The target is the FAD assembly factor SdhE from Rhodospirillales.

Target sequence: MAESLDIRRKRLKLLSHQRGMLETSLLLRAFAERFLPDLNADGLDRYEAVVDALDNDLMDWIVGKTPPPAHIDPGIIEIIKNIRNET

Starting minibinder: EKEELKKELLKVFKEVDAEFDEVFEELKKGGNEEDIKLFKEIKKYFTRQFKKIRKKIKEGGGKEDVEELKEEIRDLGKNFKKIIKEFRDYIKDD

Folding the sequences together gives this model.
Amino acid sequence: MAESLDIRRKRLKLLSHQRGMLETSLLLRAFAERFLPDLNADGLDRYEAVVDALDNDLMDWIVGKTPPPAHIDPGIIEIIKNIRNET
Amino acid sequence: EKEELKKELLKVFKEVDAEFDEVFEELKKGGNEEDIKLFKEIKKYFTRQFKKIRKKIKEGGGKEDVEELKEEIRDLGKNFKKIIKEFRDYIKDD
């Protein structure tokens, strides 16, 4: 019944590539390409919470309008901010 | 209004759910078990996104919230139709 890590990575990759907002699509595609293959189960839990966020909420965290809630790993948000600054 | 937003959300949900059902029928005829499991998890994600928007409609208040919610409803439909298409392309390449 449990989802394998391989299936989980495939799912998160697909969900990272197609978002309703262009900027979140570009940021999550870049994160997934760079980090997703190497995340362990805990890292995948933390990333899945970010993928599960609605685009407007995610952008509010990235631009600093609101802090991420307790269930969102601020480390992943900082990585996404760094990706945004590179581009 | 909230009732109009709820009607539009349900309409989008039903449209996307029908597309999920179509692909599940295709997978049952010739798909492998891993692809079925993957697609089930994608549908669970869709249902969670639907529930989040429904909750926002119930709790929403101002005019700016209505316009944001309209965008989120439209994006739910457009985004998941594209995700389903990407999944079909994925299983063809396997």
């Amino acid at each position: 019944m449990a989802e394998s890590l391989d299936i989980r990575r495939k799912r998160l990759k697909l969900l990272s590539h197609q978002r309703g907002m262009l900027e979140t699509s570009l940021l999550l595609r870049a994160f997934a390409e760079r980090f997703l293959p190497d995340l362990n189960a805990d890292g995948l839990d933390r990333y899945e919470a970010v993928v599960d966020a609605l685009d407007n909420d995610l952008m509010d965290w990235i631009v600093g309008k609101t802090p991420p809630p307790a269930h969102i790993d601020p480390g992943i948000i900082e990585i996404i901010k760094n990706i945004r600054n590179e581009t | 209004e909230k009732e109009e937003l709820k009607k539009e959300l349900l309409k989008v949900f039903k449209e996307v759910d029908a597309e999920f059902d179509e692909v599940f029928e295709e997978l049952k005829k010739g798909g492998n078990e891993e692809d079925i499991k993957l697609f089930k998890e994608i549908k669970k994600y869709f249902t969670r996104q639907f529930k989040k928007i429904r909750k926002k409609i119930k709790e929403g208040g101002g005019k700016e919230d209505v316009e944001e919610l309209k965008e989120e409803i439209r994006d739910l439909g457009k985004n998941f139709k594209k995700i389903i298409k990407e999944f079909r392309d994925y299983i063809k390449d396997d």

Every structure and binding effect described here is computed, not measured.

Q: Is E72Q, in binder helix 3, favourable or unfavourable for binding?

A: Unfavourable, by prediction, so the starting design remains the parent, the best design so far. E72 hydrogen-bonds to target N56. Glutamine could in principle do the same, but the variant cannot be placed reliably on the target, leaving the cause unclear.

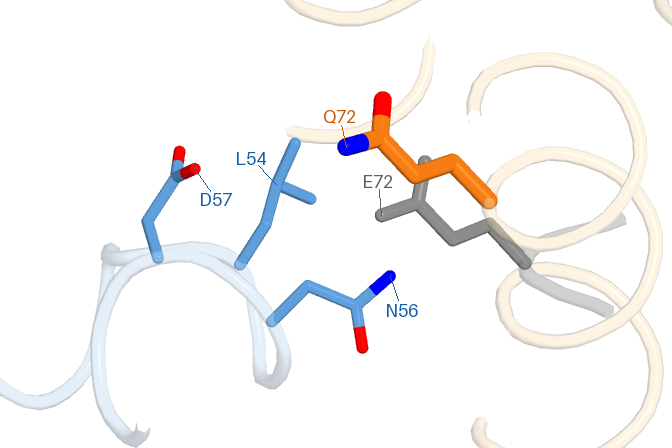
E72Q near target L54, N56 and D57, with the old side chain gray, the new one orange and target residues blue. Only one of the repeated predictions is pictured each time, with dashes for its possible hydrogen bonds; the text goes by what most predictions agree on, which may be fewer bonds.

Q: How does E34Y, in helix 2, alter recognition of the target?

A: Predicted recognition is about the same, and the parent stays. E34 only grazes target I7. Tyrosine rests against I7 and hydrogen-bonds to target D6, but these added contacts bring no evident benefit.

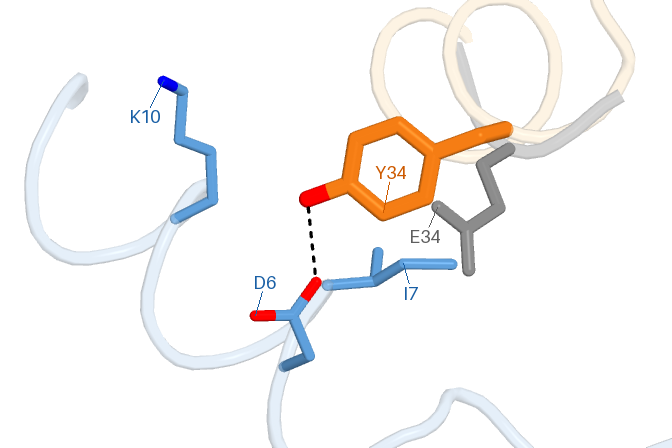
E34Y beside target D6, I7 and K10.

Q: Would K56F, in helix 2, be preferred over the parent?

A: No, the parent is predicted to bind better. K56 lies against target L54 and forms a salt bridge with target D57. Phenylalanine cannot supply that charge pairing, a plausible cost, although the variant has no dependable modelled placement.

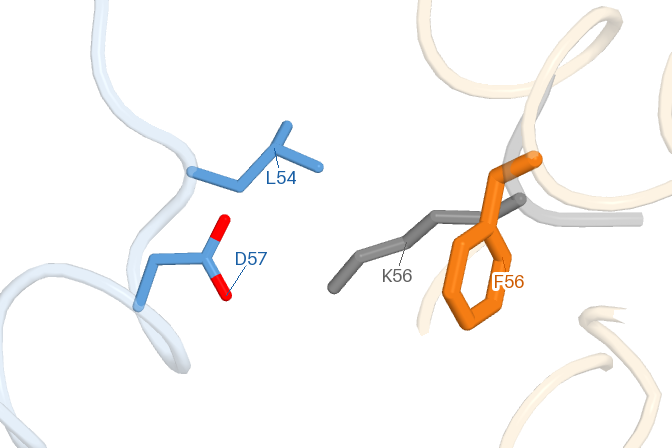
K56F, overlaid on the parent's complex, near target L54 and D57.

Q: What is the impact of Y45T/D75T/N79Q on binding strength?

A: Predicted strength increases greatly, and this variant becomes the parent. In helix 2, the smaller T45 keeps tyrosine's contact with target L15 but gives up target V51 and D52, whose backbones now hydrogen-bond to binder Q49.

In helix 3, T75 still meets target G20 and also touches target D55, where an aspartate would bring like charges together. Q79 keeps asparagine's hydrogen bond to the target Q18 backbone and its contact with target R19. Binder E68 lets go of target N56, while E72 settles against it. No single substitution can be credited.

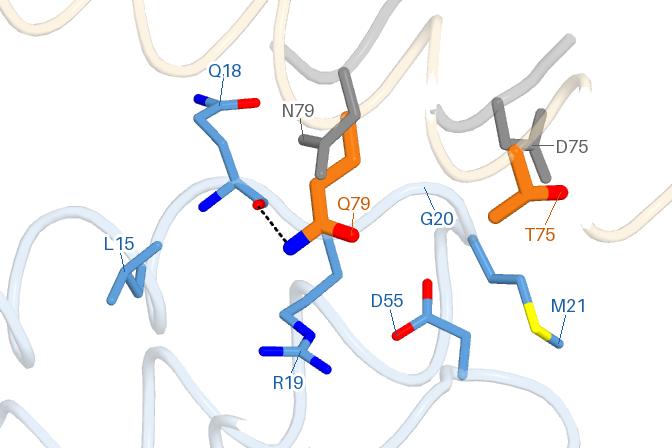
N79Q and D75T with target L15, Q18, R19, G20, M21 and D55.

Q: If I order E34Q/E41N/I53L, all in helix 2, what should I expect of binding?

A: Expect a large drop, so the parent stays. The binder docks differently. Position 41 leaves target E3 and R11 and merely brushes target Q18, L53 loses isoleucine's hold on target L54, and Q34 finds no lasting partner. The contacts do not reveal which substitution causes the move.

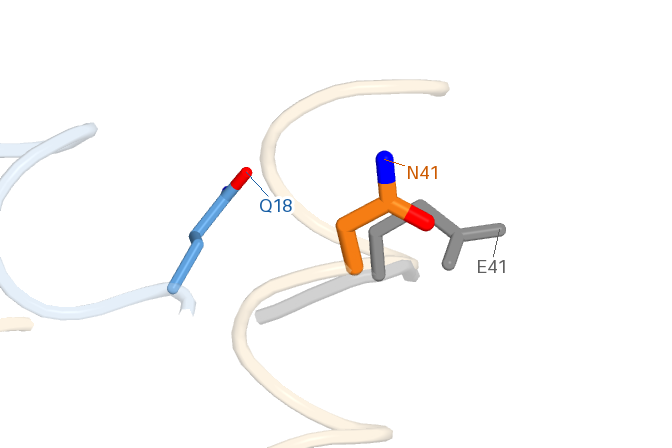
E41N near target Q18, with the parent overlaid on the variant's placement.

Q: A colleague asks how E34R/Q79K compares with the parent. What is your opinion?

A: It is predicted to bind far more poorly and is set aside, despite new salt bridges from R34 to target D6 and from K79 to target D55. Lysine loses glutamine's hydrogen bond to the target Q18 backbone and puts a positive charge beside target R19. That may outweigh the gains, though R34 could also contribute.

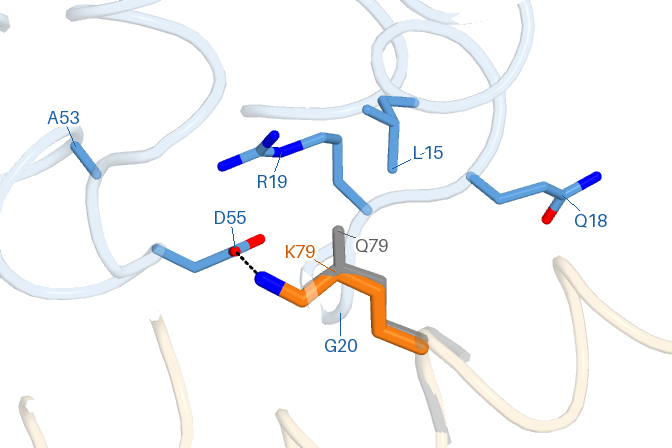
Q79K among target L15, Q18, R19, G20, A53 and D55.

Q: Is E34L/E86D favourable or unfavourable for binding?

A: Neither; it looks neutral in the prediction, and the parent stays. L34 skims target I7 just as glutamate does. In helix 3, E86 touches target L14 and hydrogen-bonds to target Q18, whereas the shorter aspartate hardly reaches Q18. That hydrogen bond appears dispensable.

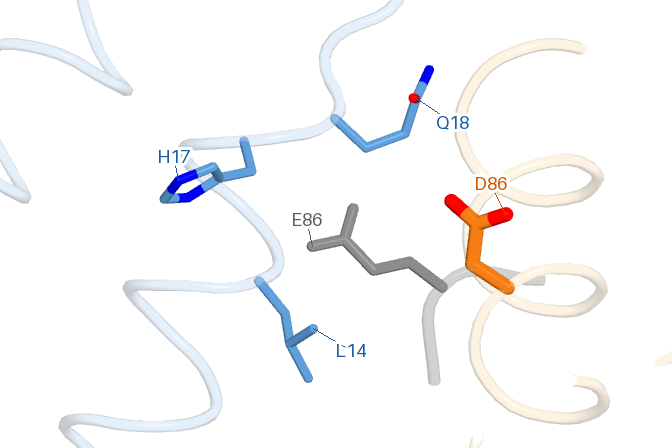
E86D near target L14, H17 and Q18.

Q: How does K37R/E41V/Q79E alter recognition?

A: Predicted recognition worsens sharply, and the parent stays. In the parent, K37 contacts target I7, E41 contacts target E3 and R11, and Q79 hydrogen-bonds to the target Q18 backbone. The variant yields no trustworthy complex. Glutamate lacks glutamine's hydrogen-bond donor, which could matter, but its effect cannot be separated from the others.

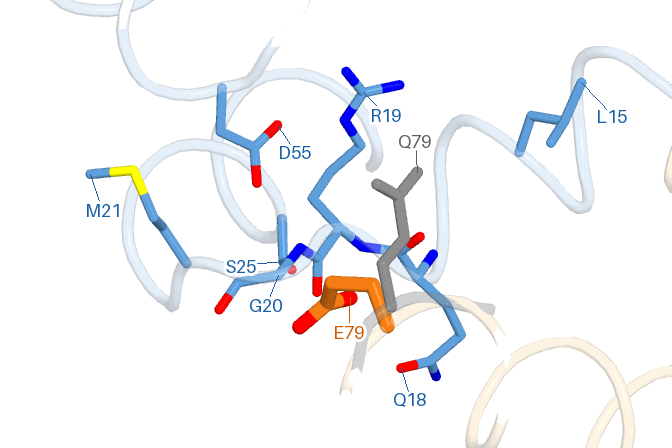
Q79E, overlaid on the parent's complex, with target L15, Q18, R19, G20, M21, S25 and D55.

Q: Would Q49S/E68L be preferred over the parent?

A: No; neither is predicted to bind better, so the parent stays. Serine is too short to keep Q49's hydrogen bonds to the target V51 and D52 backbones, and position 68 only grazes target N56 with either residue. Binder K52 also releases target L54, and E72 loses its hydrogen bond to N56. The contacts do not explain why these losses cost so little.

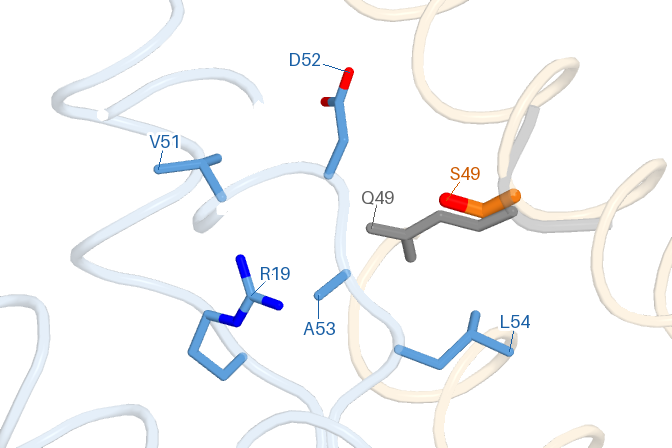
Q49S near target R19, V51, D52, A53 and L54.

Q: What is the impact of K14E/E41G/R88E on binding strength?

A: Predicted strength falls steeply, and the parent stays. The binder sits differently, with G41 away from target E3 and R11 and just reaching target Q18. Binder positions 14, in helix 1, and 88, in helix 3, make no persistent target contact before or after. Their charge reversals make the binder more negative and might act indirectly, but the cause is unresolved.

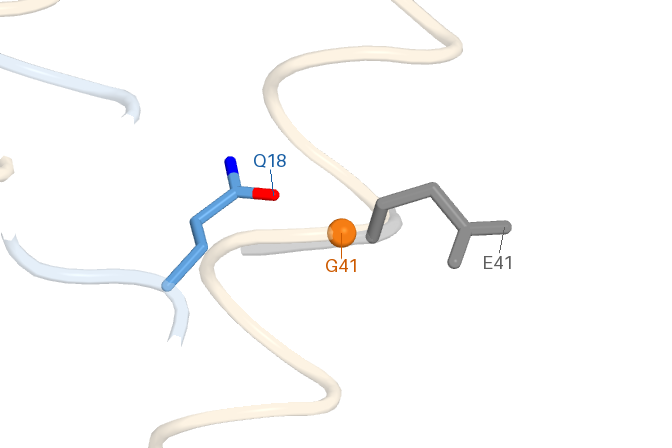
E41G near target Q18, with the parent overlaid on the variant's placement.

Q: If I order E34N/R48H, what should I expect of binding?

A: Expect a large loss, so the parent stays. R48, in helix 2, forms salt bridges with target E48 and D52, despite lying near target R11. Histidine, shorter and mostly uncharged, holds neither. N34 rests on target I7, while binder K37 and E41 lose target I7 and E3, respectively. Since position 34 tolerates other residues, the missing arginine is the likelier cause.

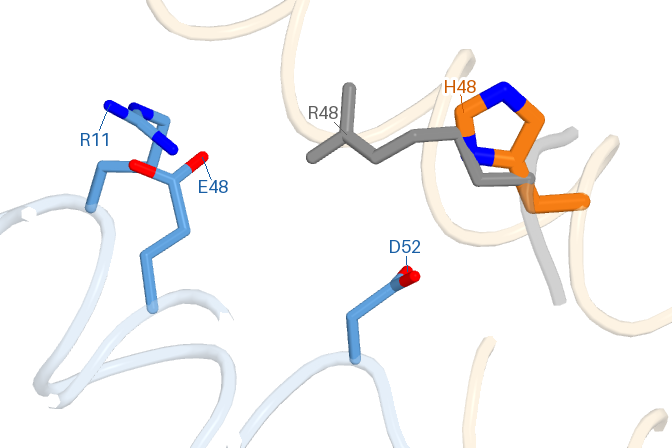
R48H with target R11, E48 and D52.

Q: A colleague wants your view of L38V/K56Y. How does it compare with the parent?

A: It is predicted to bind more poorly and is not kept. L38, in helix 2, lies across target I7, K10 and R11, and the shorter valine misses K10. Y56 keeps target L54 but replaces the salt bridge to target D57 with a hydrogen bond. Binder K37 and E41 again lose target I7 and E3. Either substitution could be responsible.

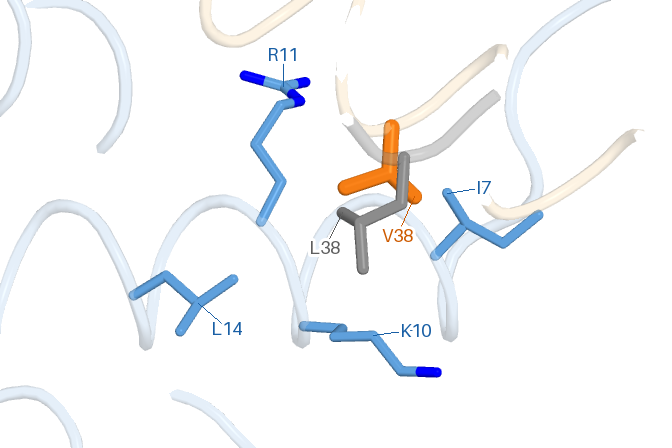
L38V beside target I7, K10, R11 and L14.

Q: Is F80L, in helix 3, favourable or unfavourable for binding?

A: Neither; predicted binding is comparable, and the parent stays. Leucine loses the ring's contact with target L15, and binder E72 loses its hydrogen bond to target N56. Other gains may compensate: binder T45 hydrogen-bonds to target R11, K82 does so to the target R19 backbone, and I83 meets target L14.

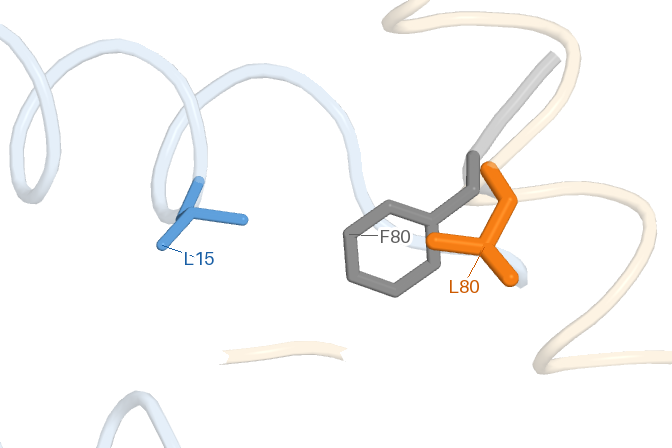
F80L beside target L15.

Q: How does K37I/E72I alter recognition?

A: Predicted recognition improves, making this the new parent. Position 37 moves from target I7 to M1 and E3 at the target's N-terminus, while binder E33 gains M1 and E34 settles on I7. I72 gives up the hydrogen bond to target N56 but still lies against it, and removes a negative charge near target D57. Binder Q49 adds a hydrogen bond to the target A53 backbone.

Closer packing and less repulsion may both help. Charge removal alone is an incomplete explanation, since E72Q fares worse in the starting design.

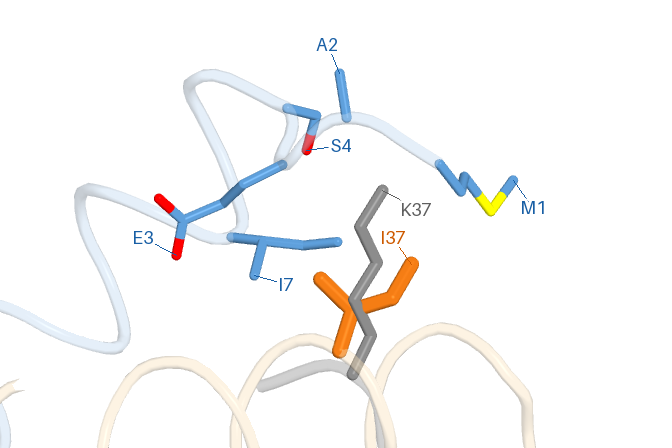
K37I with target M1, A2, E3, S4 and I7.

Q: Would E41A/K56I be preferred over the parent?

A: No, the parent is expected to bind better. A41 has little contact with target E3 and R11. I56 scarcely reaches target L54 and cannot pair with target D57. Binder Q49 loses its hydrogen bonds to target V51 and A53, although I83 gains target L15. Every variant lacking K56 has fared worse, which points toward the lysine without isolating it here.

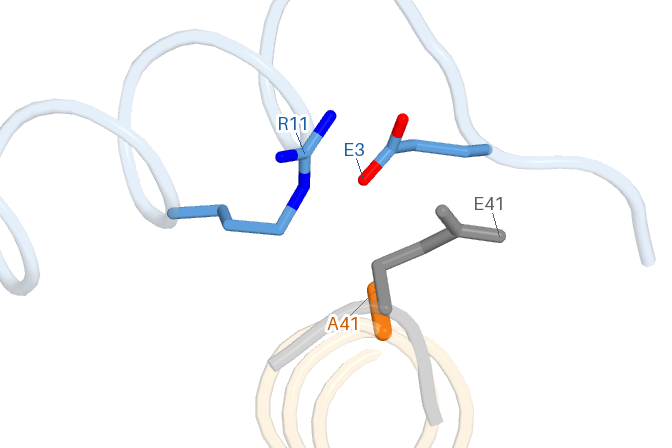
E41A near target E3 and R11.

Q: What is the impact of E86V on binding strength?

A: Predicted strength increases, and this variant becomes the parent. Valine trades the hydrogen bond to target Q18 for packing against target L14 and Q18. As aspartate shows no benefit here alongside E34L, the gain probably comes from nonpolar contact more than from shortening the side chain.

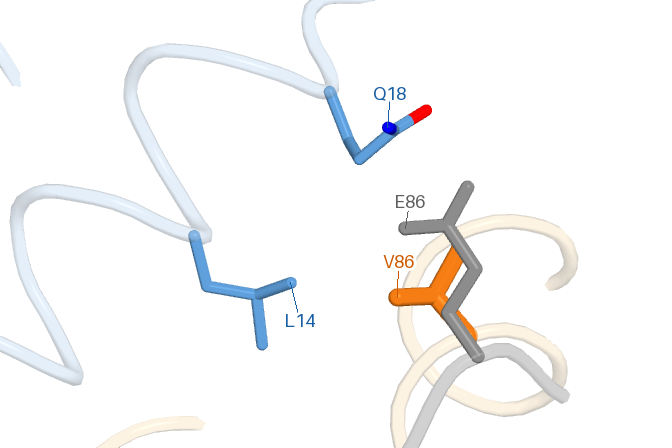
E86V beside target L14 and Q18.

Q: If I order E41G/I83V, what should I expect of binding?

A: Expect an improvement, and both substitutions are kept. G41 removes a negative charge near target E3 and only brushes target R11. V83, in helix 3, retains target L14 and Q18 and adds L15, suggesting a snugger fit. Binder R48 also settles against target D52. Neither substitution is isolated, but glycine at 41 evidently need not disrupt the complex as K14E/E41G/R88E does.

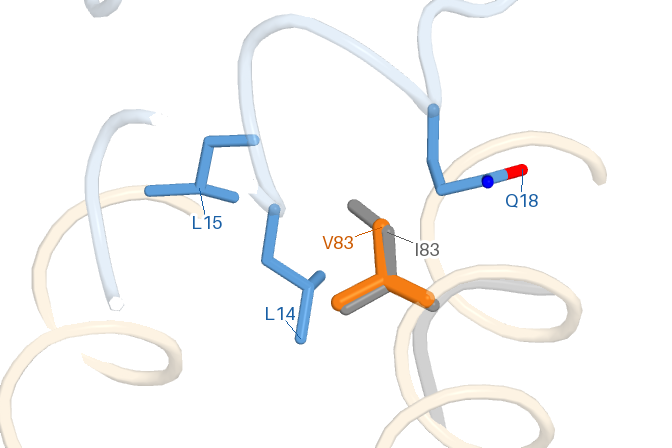
I83V with target L14, L15 and Q18.

The best design carries K37I/E41G/Y45T/E72I/D75T/N79Q/I83V/E86V. It has a confidently modelled interface and is predicted to bind far better than the starting design.

Final sequence: EKEELKKELLKVFKEVDAEFDEVFEELKKGGNEEDIILFKGIKKTFTRQFKKIRKKIKEGGGKEDVEELKEIIRTLGKQFKKVIKVFRDYIKDD

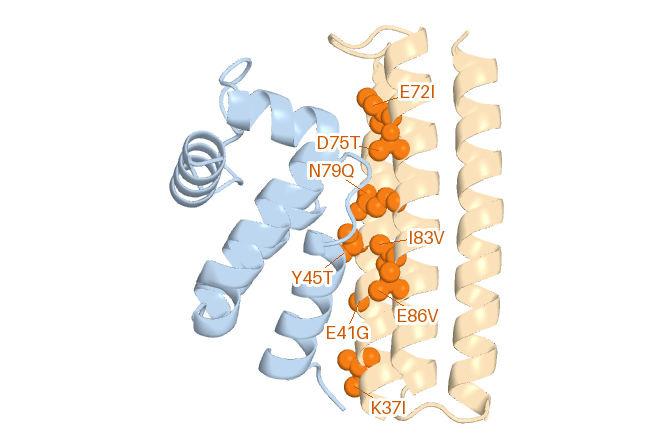
The final complex, with the target pale blue, the binder pale orange and side chains that differ from the start as orange spheres.

The predictions favour a binder that covers the target's first helix with nonpolar side chains. Binder L38 and I42 lie along target I7 to L14, V83 and V86 meet target L14 and Q18, and I37 reaches the N-terminus. Valine at 86 is the one individually demonstrated predicted gain. Small residues at binder 45 and 75 and isoleucine at 72 are favoured as parts of combinations.

On the target's acidic patch, the predictions favour long, positive side chains: binder R48 for target E48 and D52, and binder K56 for target D57, with I53 against target L54. At binder 79 they favour a neutral amide that hydrogen-bonds to the target Q18 backbone. Binder 34, 49, 68 and 80 appear more tolerant.

They argue against replacing R48 or K56, placing either charge at 79, or using glutamine at 72, and they warrant caution about shortening L38. Much of this rests on combined substitutions, and an extra hydrogen bond or salt bridge does not by itself ensure better predicted binding.